Engineer: The target is a bacterial MaoC-like domain-containing protein: MIMKYEVGFVFKKSFEITDEMVVGFAQVSQDRNPVHLDQEYASNTIFKNRIAHGMLLGGLISSILGNDFPGNGTIYLNQNLSFKKPVFLDAIVDFVVEIIEINPKGWLTLQTNCFTDGVMVIEGTALVIPPKYNDYGKYENTQTIL

The starting minibinder is: MFDFEKYEAFRGLDEEDLDFFNEQLELNYEAARRRGEDVTYQEVFEKFRWPFESNAKQLLEEQ

Predicted complex (target, then binder):
């Protein structure tokens, strides 16, 4: 079977942003800004409540590209992110990935946008090399020499 | 509601996963209509069949 990607394909997945995610991201990233972790501190900011790290959401984009679509074996080359609005704890975030370009090498340019309640909170693009499968539909991880 | 179970790649998915694929197909159908395409759900599925089937196979392997 020949793998075939088409411009315009859309994939969507949602995540609830939990305290556990935010605390865990602060630990591994070393980003312990109290606006993310301390409700009393955050309540005295312009945000009025704790907000997720923008880059936590970037990590969730990465999880979608690597786990879901295009999935395991995807090589992640580039990511641009614009943080449009804050994302509060307990928000459900919709992650929308669309193929907007396929180059002659078969590399995908993906629009990677995020929404809360239909309002854009992140606008972004990624460049990836998608996984390939052999003629029997089995996953085949192909190394790319750049 | 699109009958994904007509296709071998989707047989064995539970109801939650089938609902997920119906939501994905609806999203792709709406995107095509916004581009001005006069298409059916079947035509949208066939255009993007490979990524739909690839994702279904991955979900079944995780069960």
């Amino acid at each position: 079977m020949i793998m075939k990607y088409e411009v315009g394909f859309v994939f969507k997945k949602s995540f609830e942003i939990t305290d556990e995610m935010v605390v865990g991201f602060a630990q591994v990233s070393q980003d312990r800004n109290p606006v993310h972790l301390d409700q009393e501190y955050a309540s005295n900011t312009i945000f009025k409540n704790r907000i997720a790290h923008g880059m936590l959401l970037g990590g969730l984009i990465s999880s979608i590209l690597g786990n879901d679509f295009p999935g395991n074996g995807t090589i992640y080359l580039n990511q641009n992110l614009s943080f449009k609005k804050p994302v509060f704890l307990d928000a459900i975030v919709d992650f929308v990935v669309e193929i907007i370009e396929i180059n002659p090498k078969g590399w995908l340019t993906l629009q990677t946008n995020c929404f809360t309640d239909g309002v854009m909170v992140i606008e972004g693009t990624a460049l990836v090399i998608p996984p390939k499968y052999n003629d029997y539909g089995k996953y085949e991880n192909t190394q790319t020499i750049l | 509601m699109f009958d994904f179970e007509k296709y071998e790649a989707f047989r064995g998915l539970d109801e939650e996963d089938l609902d997920f694929f119906n939501e994905q197909l609806e999203l792709n159908y709406e995107a095509a209509r916004r581009r001005g395409e006069d298409v059916t759900y079947q035509e949208v599925f066939e255009k993007f069949r490979w990524p739909f089937e690839s994702n279904a196979k991955q979900l079944l392997e995780e069960q």

Analyst: Every structure and outcome here comes from prediction, and none is measured.

Engineer: The first candidate is F20→I + L27→Y, in binder helix 1. F20 rests on target F11, and L27 on target V10 and K12. What happens?

Analyst: The modelled interaction gets much weaker, so the start remains the working design. Y27 hydrogen-bonds to K12 but leaves V10, and I20 has no lasting contact. Lost nonpolar packing is a likely cause, at either position.

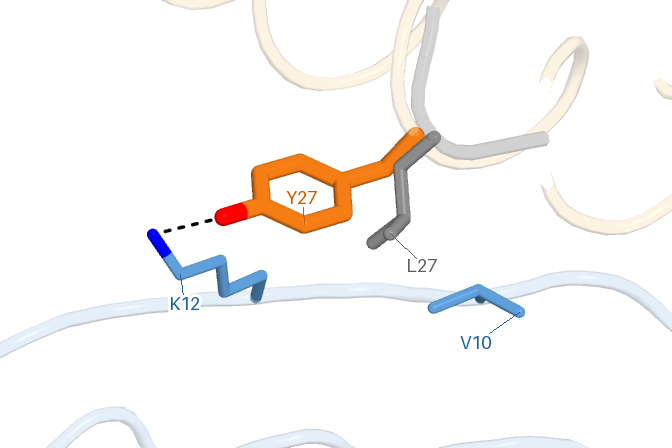
L27→Y, with the old side chain gray, the new one orange, and target V10 and K12 blue. These views use one predicted model apiece and draw its polar contacts as dashes; the description keeps to bonds found in a majority of the models.

Engineer: What about W50→F + K57→R, in helix 2? W50 lies against target M1, M3, Y5 and Y133, while K57 has no regular partner.

Analyst: This is expected to be a stronger binder and becomes the working design. F50 trades target M1 for K4, R57 reaches target G137, and binder P51 gains target F69. The smaller ring may fit more easily, but either mutation could be responsible.

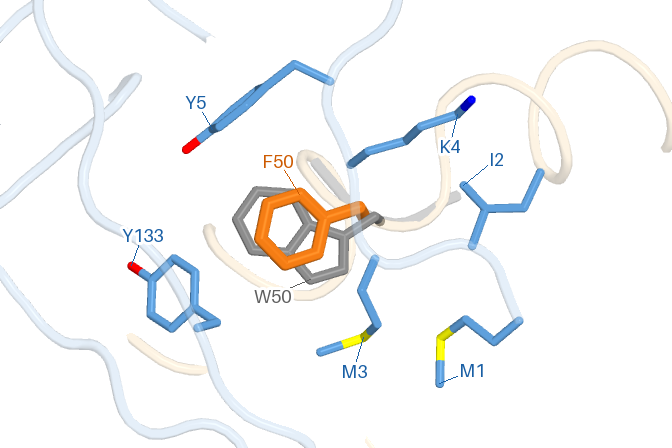
W50→F beside target M1, M3, K4, Y5 and Y133.

Engineer: And F50→Q + P51→V? F50 touches target M3, K4, Y5 and Y133, and P51 meets target F9 and F69.

Analyst: Predicted binding weakens sharply, so neither is kept. V51 retains both contacts and adds Y5. Q50 touches target M1 and M3 and bonds to the K4 backbone, but leaves both tyrosines, perhaps because an amide covers their rings poorly.

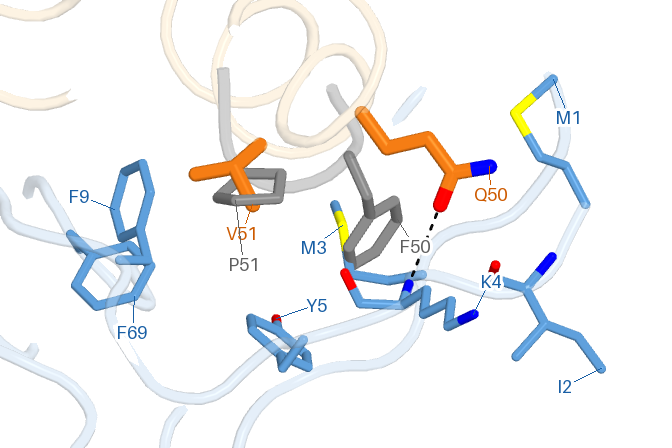
F50→Q + P51→V among target M3, K4, Y5, F9 and F69.

Engineer: Suppose it is F50→Q + R57→V, changing that same ring and the arginine beside target G137?

Analyst: Again, a much weaker binder is expected, and the pair is dropped. V57 touches target G137 and K138, while Q50 holds only target M3. Glutamine is common to both losses, which suggests position 50 needs a hydrophobic side chain.

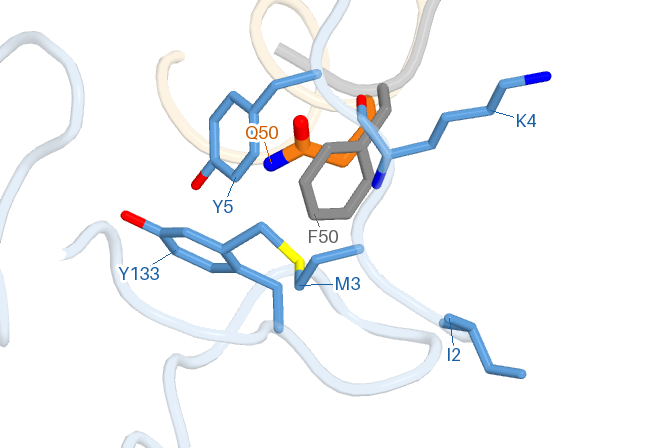
F50→Q near target M3, K4, Y5 and Y133.

Engineer: How does Q24→N + F50→W fare? Q24, in helix 1, hydrogen-bonds to the backbone of target K12, and F50 covers the target's N-terminal loop.

Analyst: The modelled interaction is about the same, and the working design stands. N24 preserves the backbone bond. W50 touches target M1, M3, K4 and Y5 and bonds to Y5, while binder Q58 loses its bond to target N67. Either ring seems acceptable, so the earlier gain cannot simply be assigned to phenylalanine.

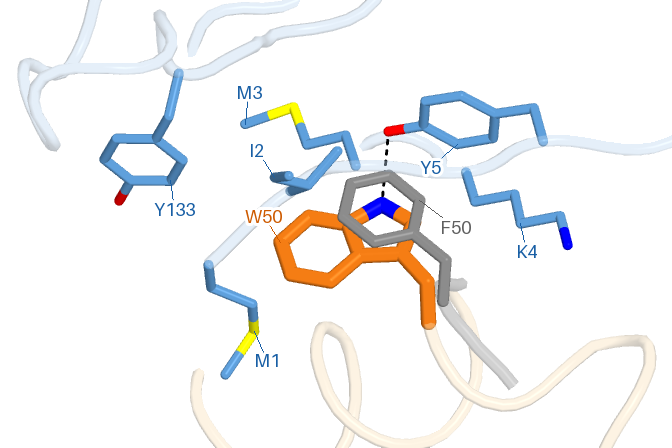
F50→W against target M1, M3, K4, Y5 and Y133.

Engineer: Next is R49→W + Q58→S. R49 grazes target M1, and Q58 hydrogen-bonds to target Y133 and the backbones of N67 and N72.

Analyst: That candidate is predicted to bind far more weakly and is set aside. W49 settles against M1, but S58 only brushes N67. Serine is probably too short for those bonds, though the bulky tryptophan could also contribute.

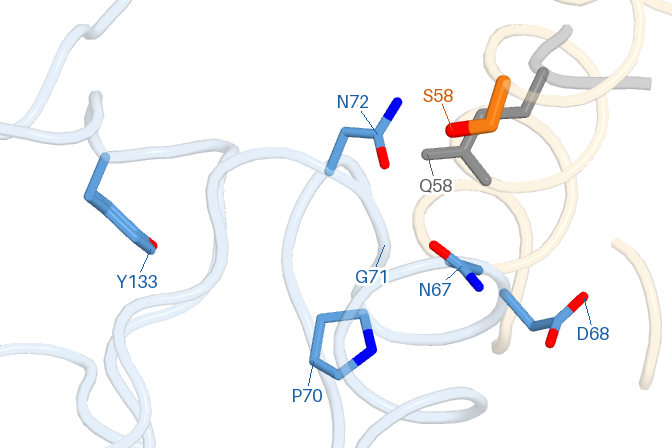
Q58→S with target N67, N72 and Y133.

Engineer: What of Q24→N + R49→P, altering the bond to target K12 and the light touch on target M1?

Analyst: The modelled interaction gets far weaker, and neither mutation stays. The binder cannot be placed reliably. Since N24 is tolerated in an earlier candidate, suspicion falls on proline, which lacks a backbone amide hydrogen and may distort helix 2 here.

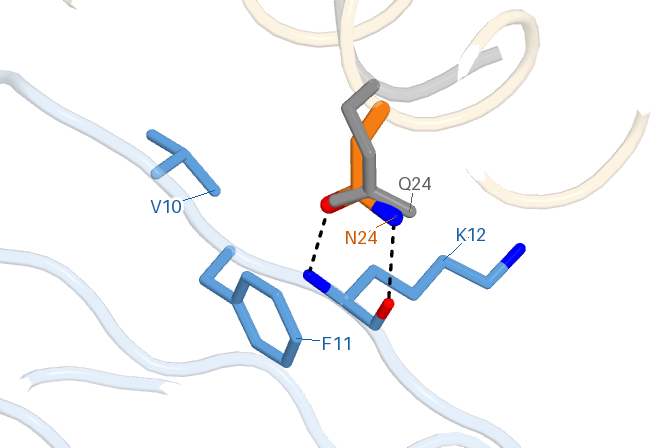
Q24→N alongside target V10, F11 and K12.

Engineer: Take Q24→M + F50→L, again replacing the amide at target K12 and the ring on the N-terminal loop.

Analyst: Predicted binding holds roughly level, leaving the working design unchanged. M24 gives up the backbone bond and leans on target F11. L50 keeps target M3, K4 and Y5, though not Y133. Hydrophobic character may matter more than aromaticity at 50.

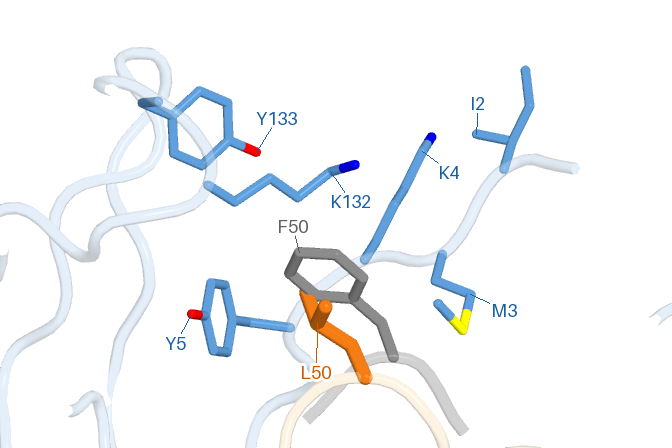
F50→L beside target M3, K4, Y5 and Y133.

Engineer: What does P51→N do alone? The proline sits against target F9 and F69.

Analyst: It makes the modelled interaction weaker, so proline stays. N51 keeps F9 but loses F69. Binder K47 also leaves target E6, and binder Q58 loses its bond to target N67. A polar amide probably suits these two aromatic rings poorly.

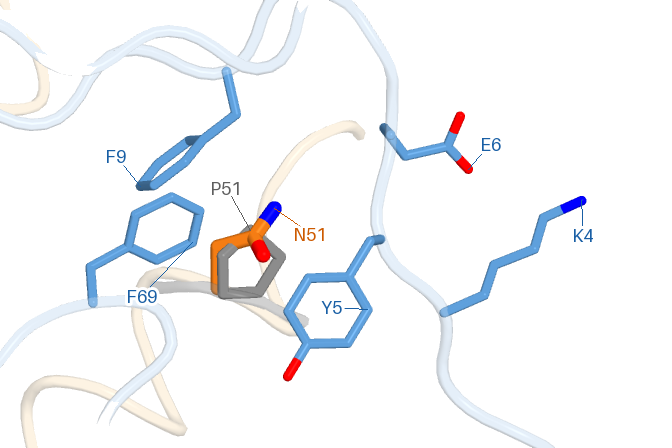
P51→N near target Y5, E6, F9 and F69.

Engineer: Then Q58→N + E62→R? Q58 bonds to target N67, N72 and Y133, whereas E62 makes no persistent contact.

Analyst: A stronger binder is expected, and both enter the working design. N58 bonds to the backbones of target D68 and P70. R62 bonds to the N67 backbone and forms a salt bridge with D68, while binder N55 gains target F11 and F69. Pairing opposite charges plausibly helps, although the two mutations' effects are not separated.

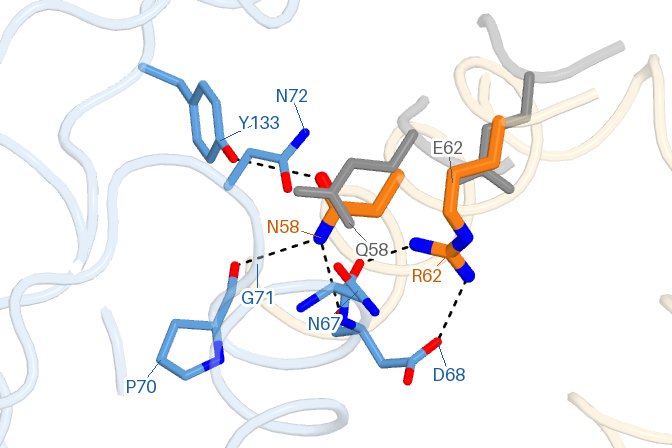
Q58→N + E62→R around target N67, D68, P70, N72 and Y133.

Engineer: Consider F50→K + R62→E. F50 lies on the target's N-terminal loop and Y133, and R62 engages target N67 and D68.

Analyst: Predicted binding falls steeply, so both are discarded. K50 merely skims target K4, Y133, N134 and D135, and E62 finds no stable partner. Losing the hydrophobic cover and losing the salt bridge may both count.

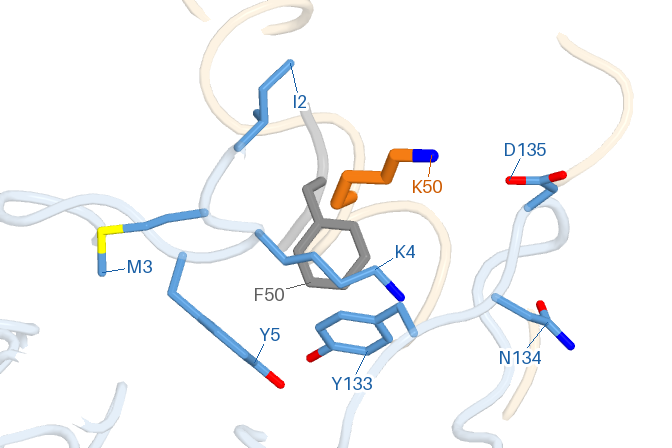
F50→K with target K4, Y133, N134 and D135.

Engineer: How about F52→I + R57→N? F52 presses on target F9, and R57 now only grazes target G137.

Analyst: The modelled interaction gets weaker, and neither is adopted. I52 still touches F9, and N57 bonds to the G137 backbone. Binder N55 loses target F69 but gains a bond to the target D68 backbone. These contacts do not clearly explain the decline.

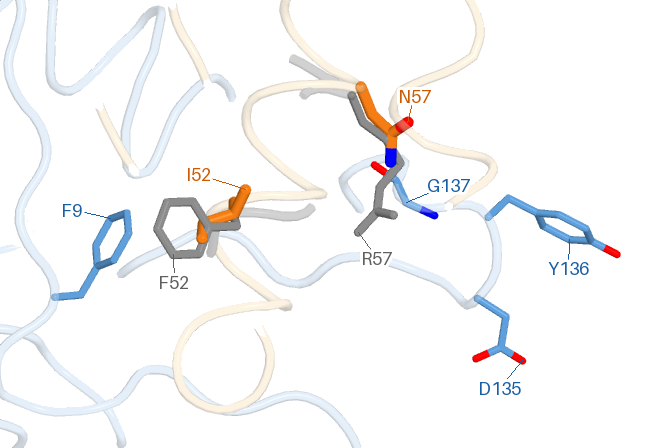
F52→I + R57→N beside target F9 and G137.

Engineer: And F50→R + R62→E, replacing the ring on target M3, K4, Y5 and Y133 and the partner of target D68?

Analyst: This is expected to be a much weaker binder, so F50 and R62 remain. R50 keeps only M3, and E62 puts a negative charge near D68. Repulsion probably compounds the lost packing.

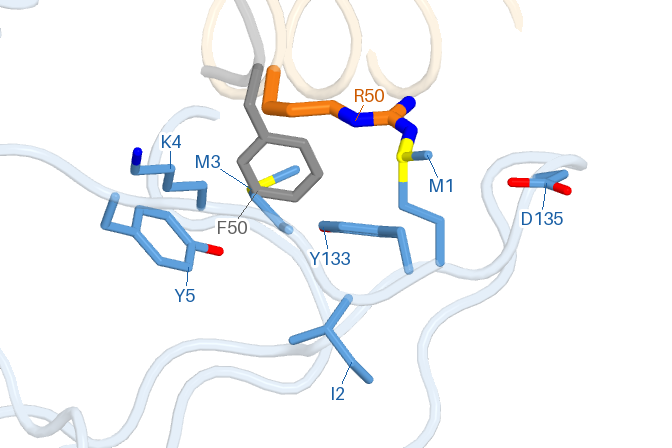
F50→R near target M3, K4, Y5 and Y133.

Engineer: What follows from N55→Y + N58→A? N55 contacts target F11 and F69, and N58 bonds to the target backbone at D68 and P70.

Analyst: Predicted binding is little changed, and the working design keeps both asparagines. Y55 touches F11 and D68 and hydrogen-bonds to D68, while A58 has no consistent contact. The tyrosine may offset what alanine gives up, or the bonds from 58 may be dispensable.

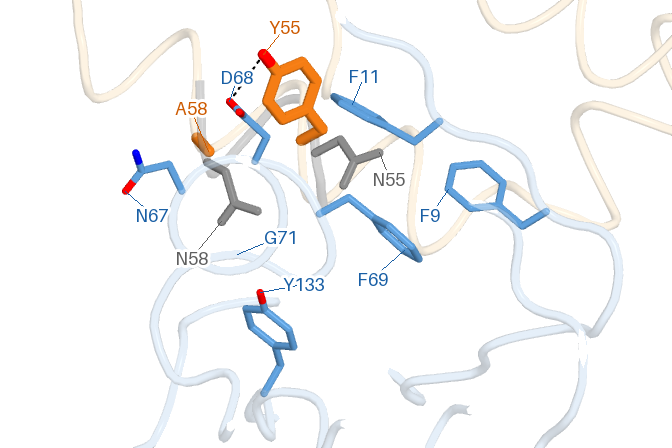
N55→Y + N58→A among target F11, D68 and F69.

Engineer: Now S54→Q, where the serine in helix 2 just brushes target P70 and Y133.

Analyst: The modelled interaction gets stronger, and Q54 joins the working design. It hydrogen-bonds to target Y5, Y133 and the P70 backbone, and lies against Y5 and P70. This lone mutation earns the credit, apparently by reaching polar groups too distant for serine.

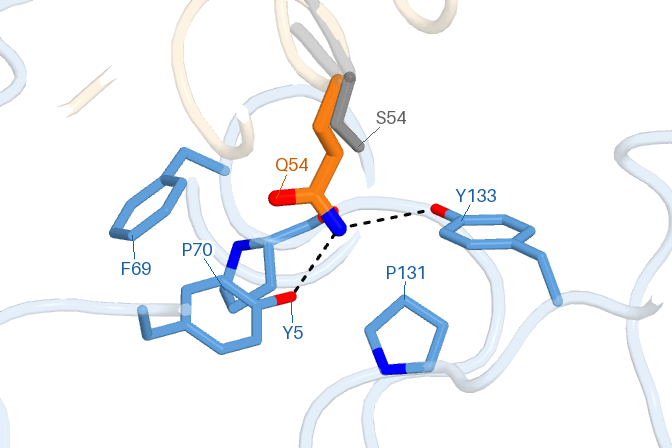
S54→Q with target Y5, P70 and Y133.

Engineer: What about N28→V + Q54→Y? N28, in helix 1, touches target F9 and V10 and bonds to the V10 backbone. Q54 links target Y5, P70 and Y133.

Analyst: Far weaker binding is predicted, and neither is retained. No dependable binding arrangement emerges. Valine's side chain cannot hydrogen-bond, and tyrosine may be too bulky at 54, so either could be the cause.

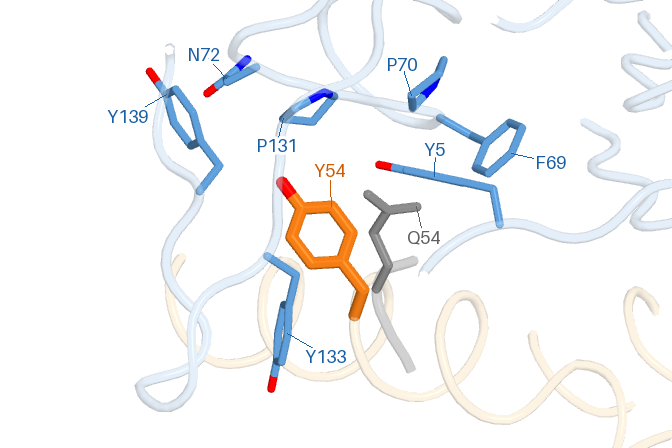
Q54→Y beside target Y5, P70 and Y133.

Engineer: And N28→G + E53→D? N28 holds the target strand at F9 and V10, while E53 scarcely reaches target M1.

Analyst: The modelled interaction weakens greatly, so the pair is rejected. The binder's placement is too uncertain to assign contacts. Glycine seems the likelier cause, since it removes the bonding amide and tends to loosen helices, but it is not tested alone.

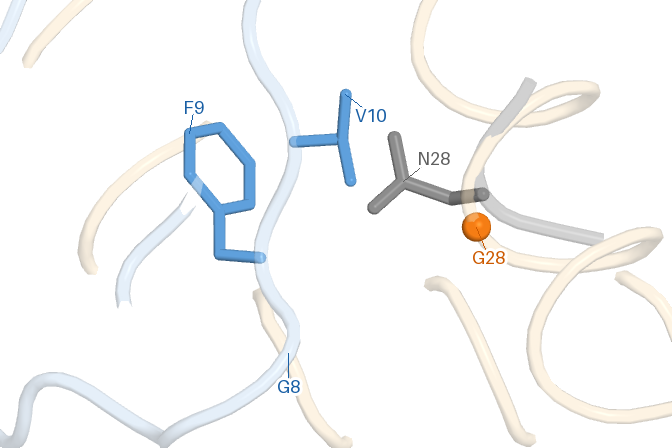
N28→G alongside target G8, F9 and V10.

Engineer: What happens with F52→A, at the ring resting on target F9?

Analyst: A far weaker binder is expected, so F52 stays. The prediction settles on no trustworthy placement. The large side chain probably supports the packing around F9, and may also brace the binder's own fold.

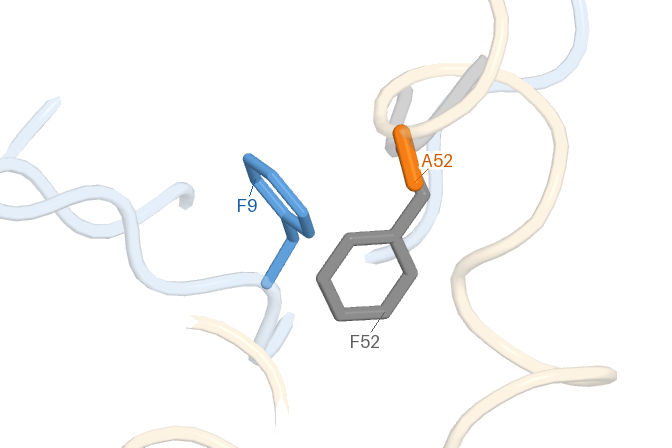
F52→A next to target F9.

Engineer: Which design comes out best overall?

Analyst: The one carrying W50→F + S54→Q + K57→R + Q58→N + E62→R. It has a confidently modelled interface and is expected to bind much more strongly than the start: MFDFEKYEAFRGLDEEDLDFFNEQLELNYEAARRRGEDVTYQEVFEKFRFPFEQNARNLLERQ

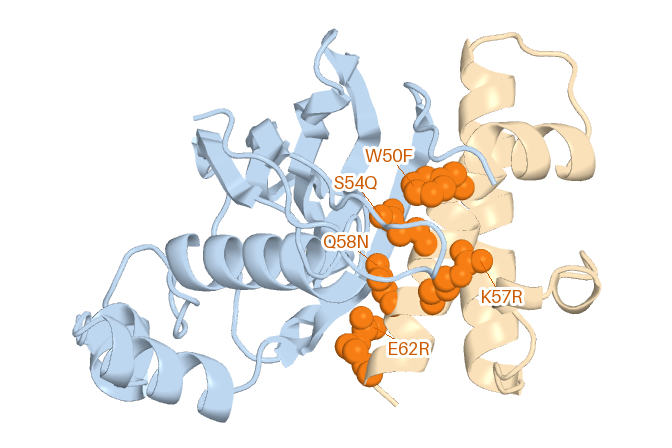
The whole final complex, with the target pale blue, the binder pale orange, and side chains that differ from the start as orange spheres.

Engineer: So what does this target want from a binder?

Analyst: The predictions favor nonpolar packing around target F9, supplied by binder F48, P51 and F52, with binder F20 and L27 along the same strand at target F11 and K12. Binder position 50 favors a hydrophobic side chain over the target's N-terminal loop: phenylalanine, with tryptophan and leucine apparently tolerated.

Around that packing, they favor polar groups with suitable reach. Binder N28 bonds to the target V10 backbone, and binder Q54, the clearest individual gain, links target Y5, P70 and Y133. Binder N58 and R62 are favored as a pair, offering backbone bonds and a positive charge beside target D68. Binder position 24 appears more permissive.

The predictions argue against alanine at binder position 52 and asparagine at 51. With less certainty, because the mutations come in pairs, they also disfavor polar or charged residues at 50, an acid at 62, proline at 49, tyrosine at 54, and losing the amide at 28.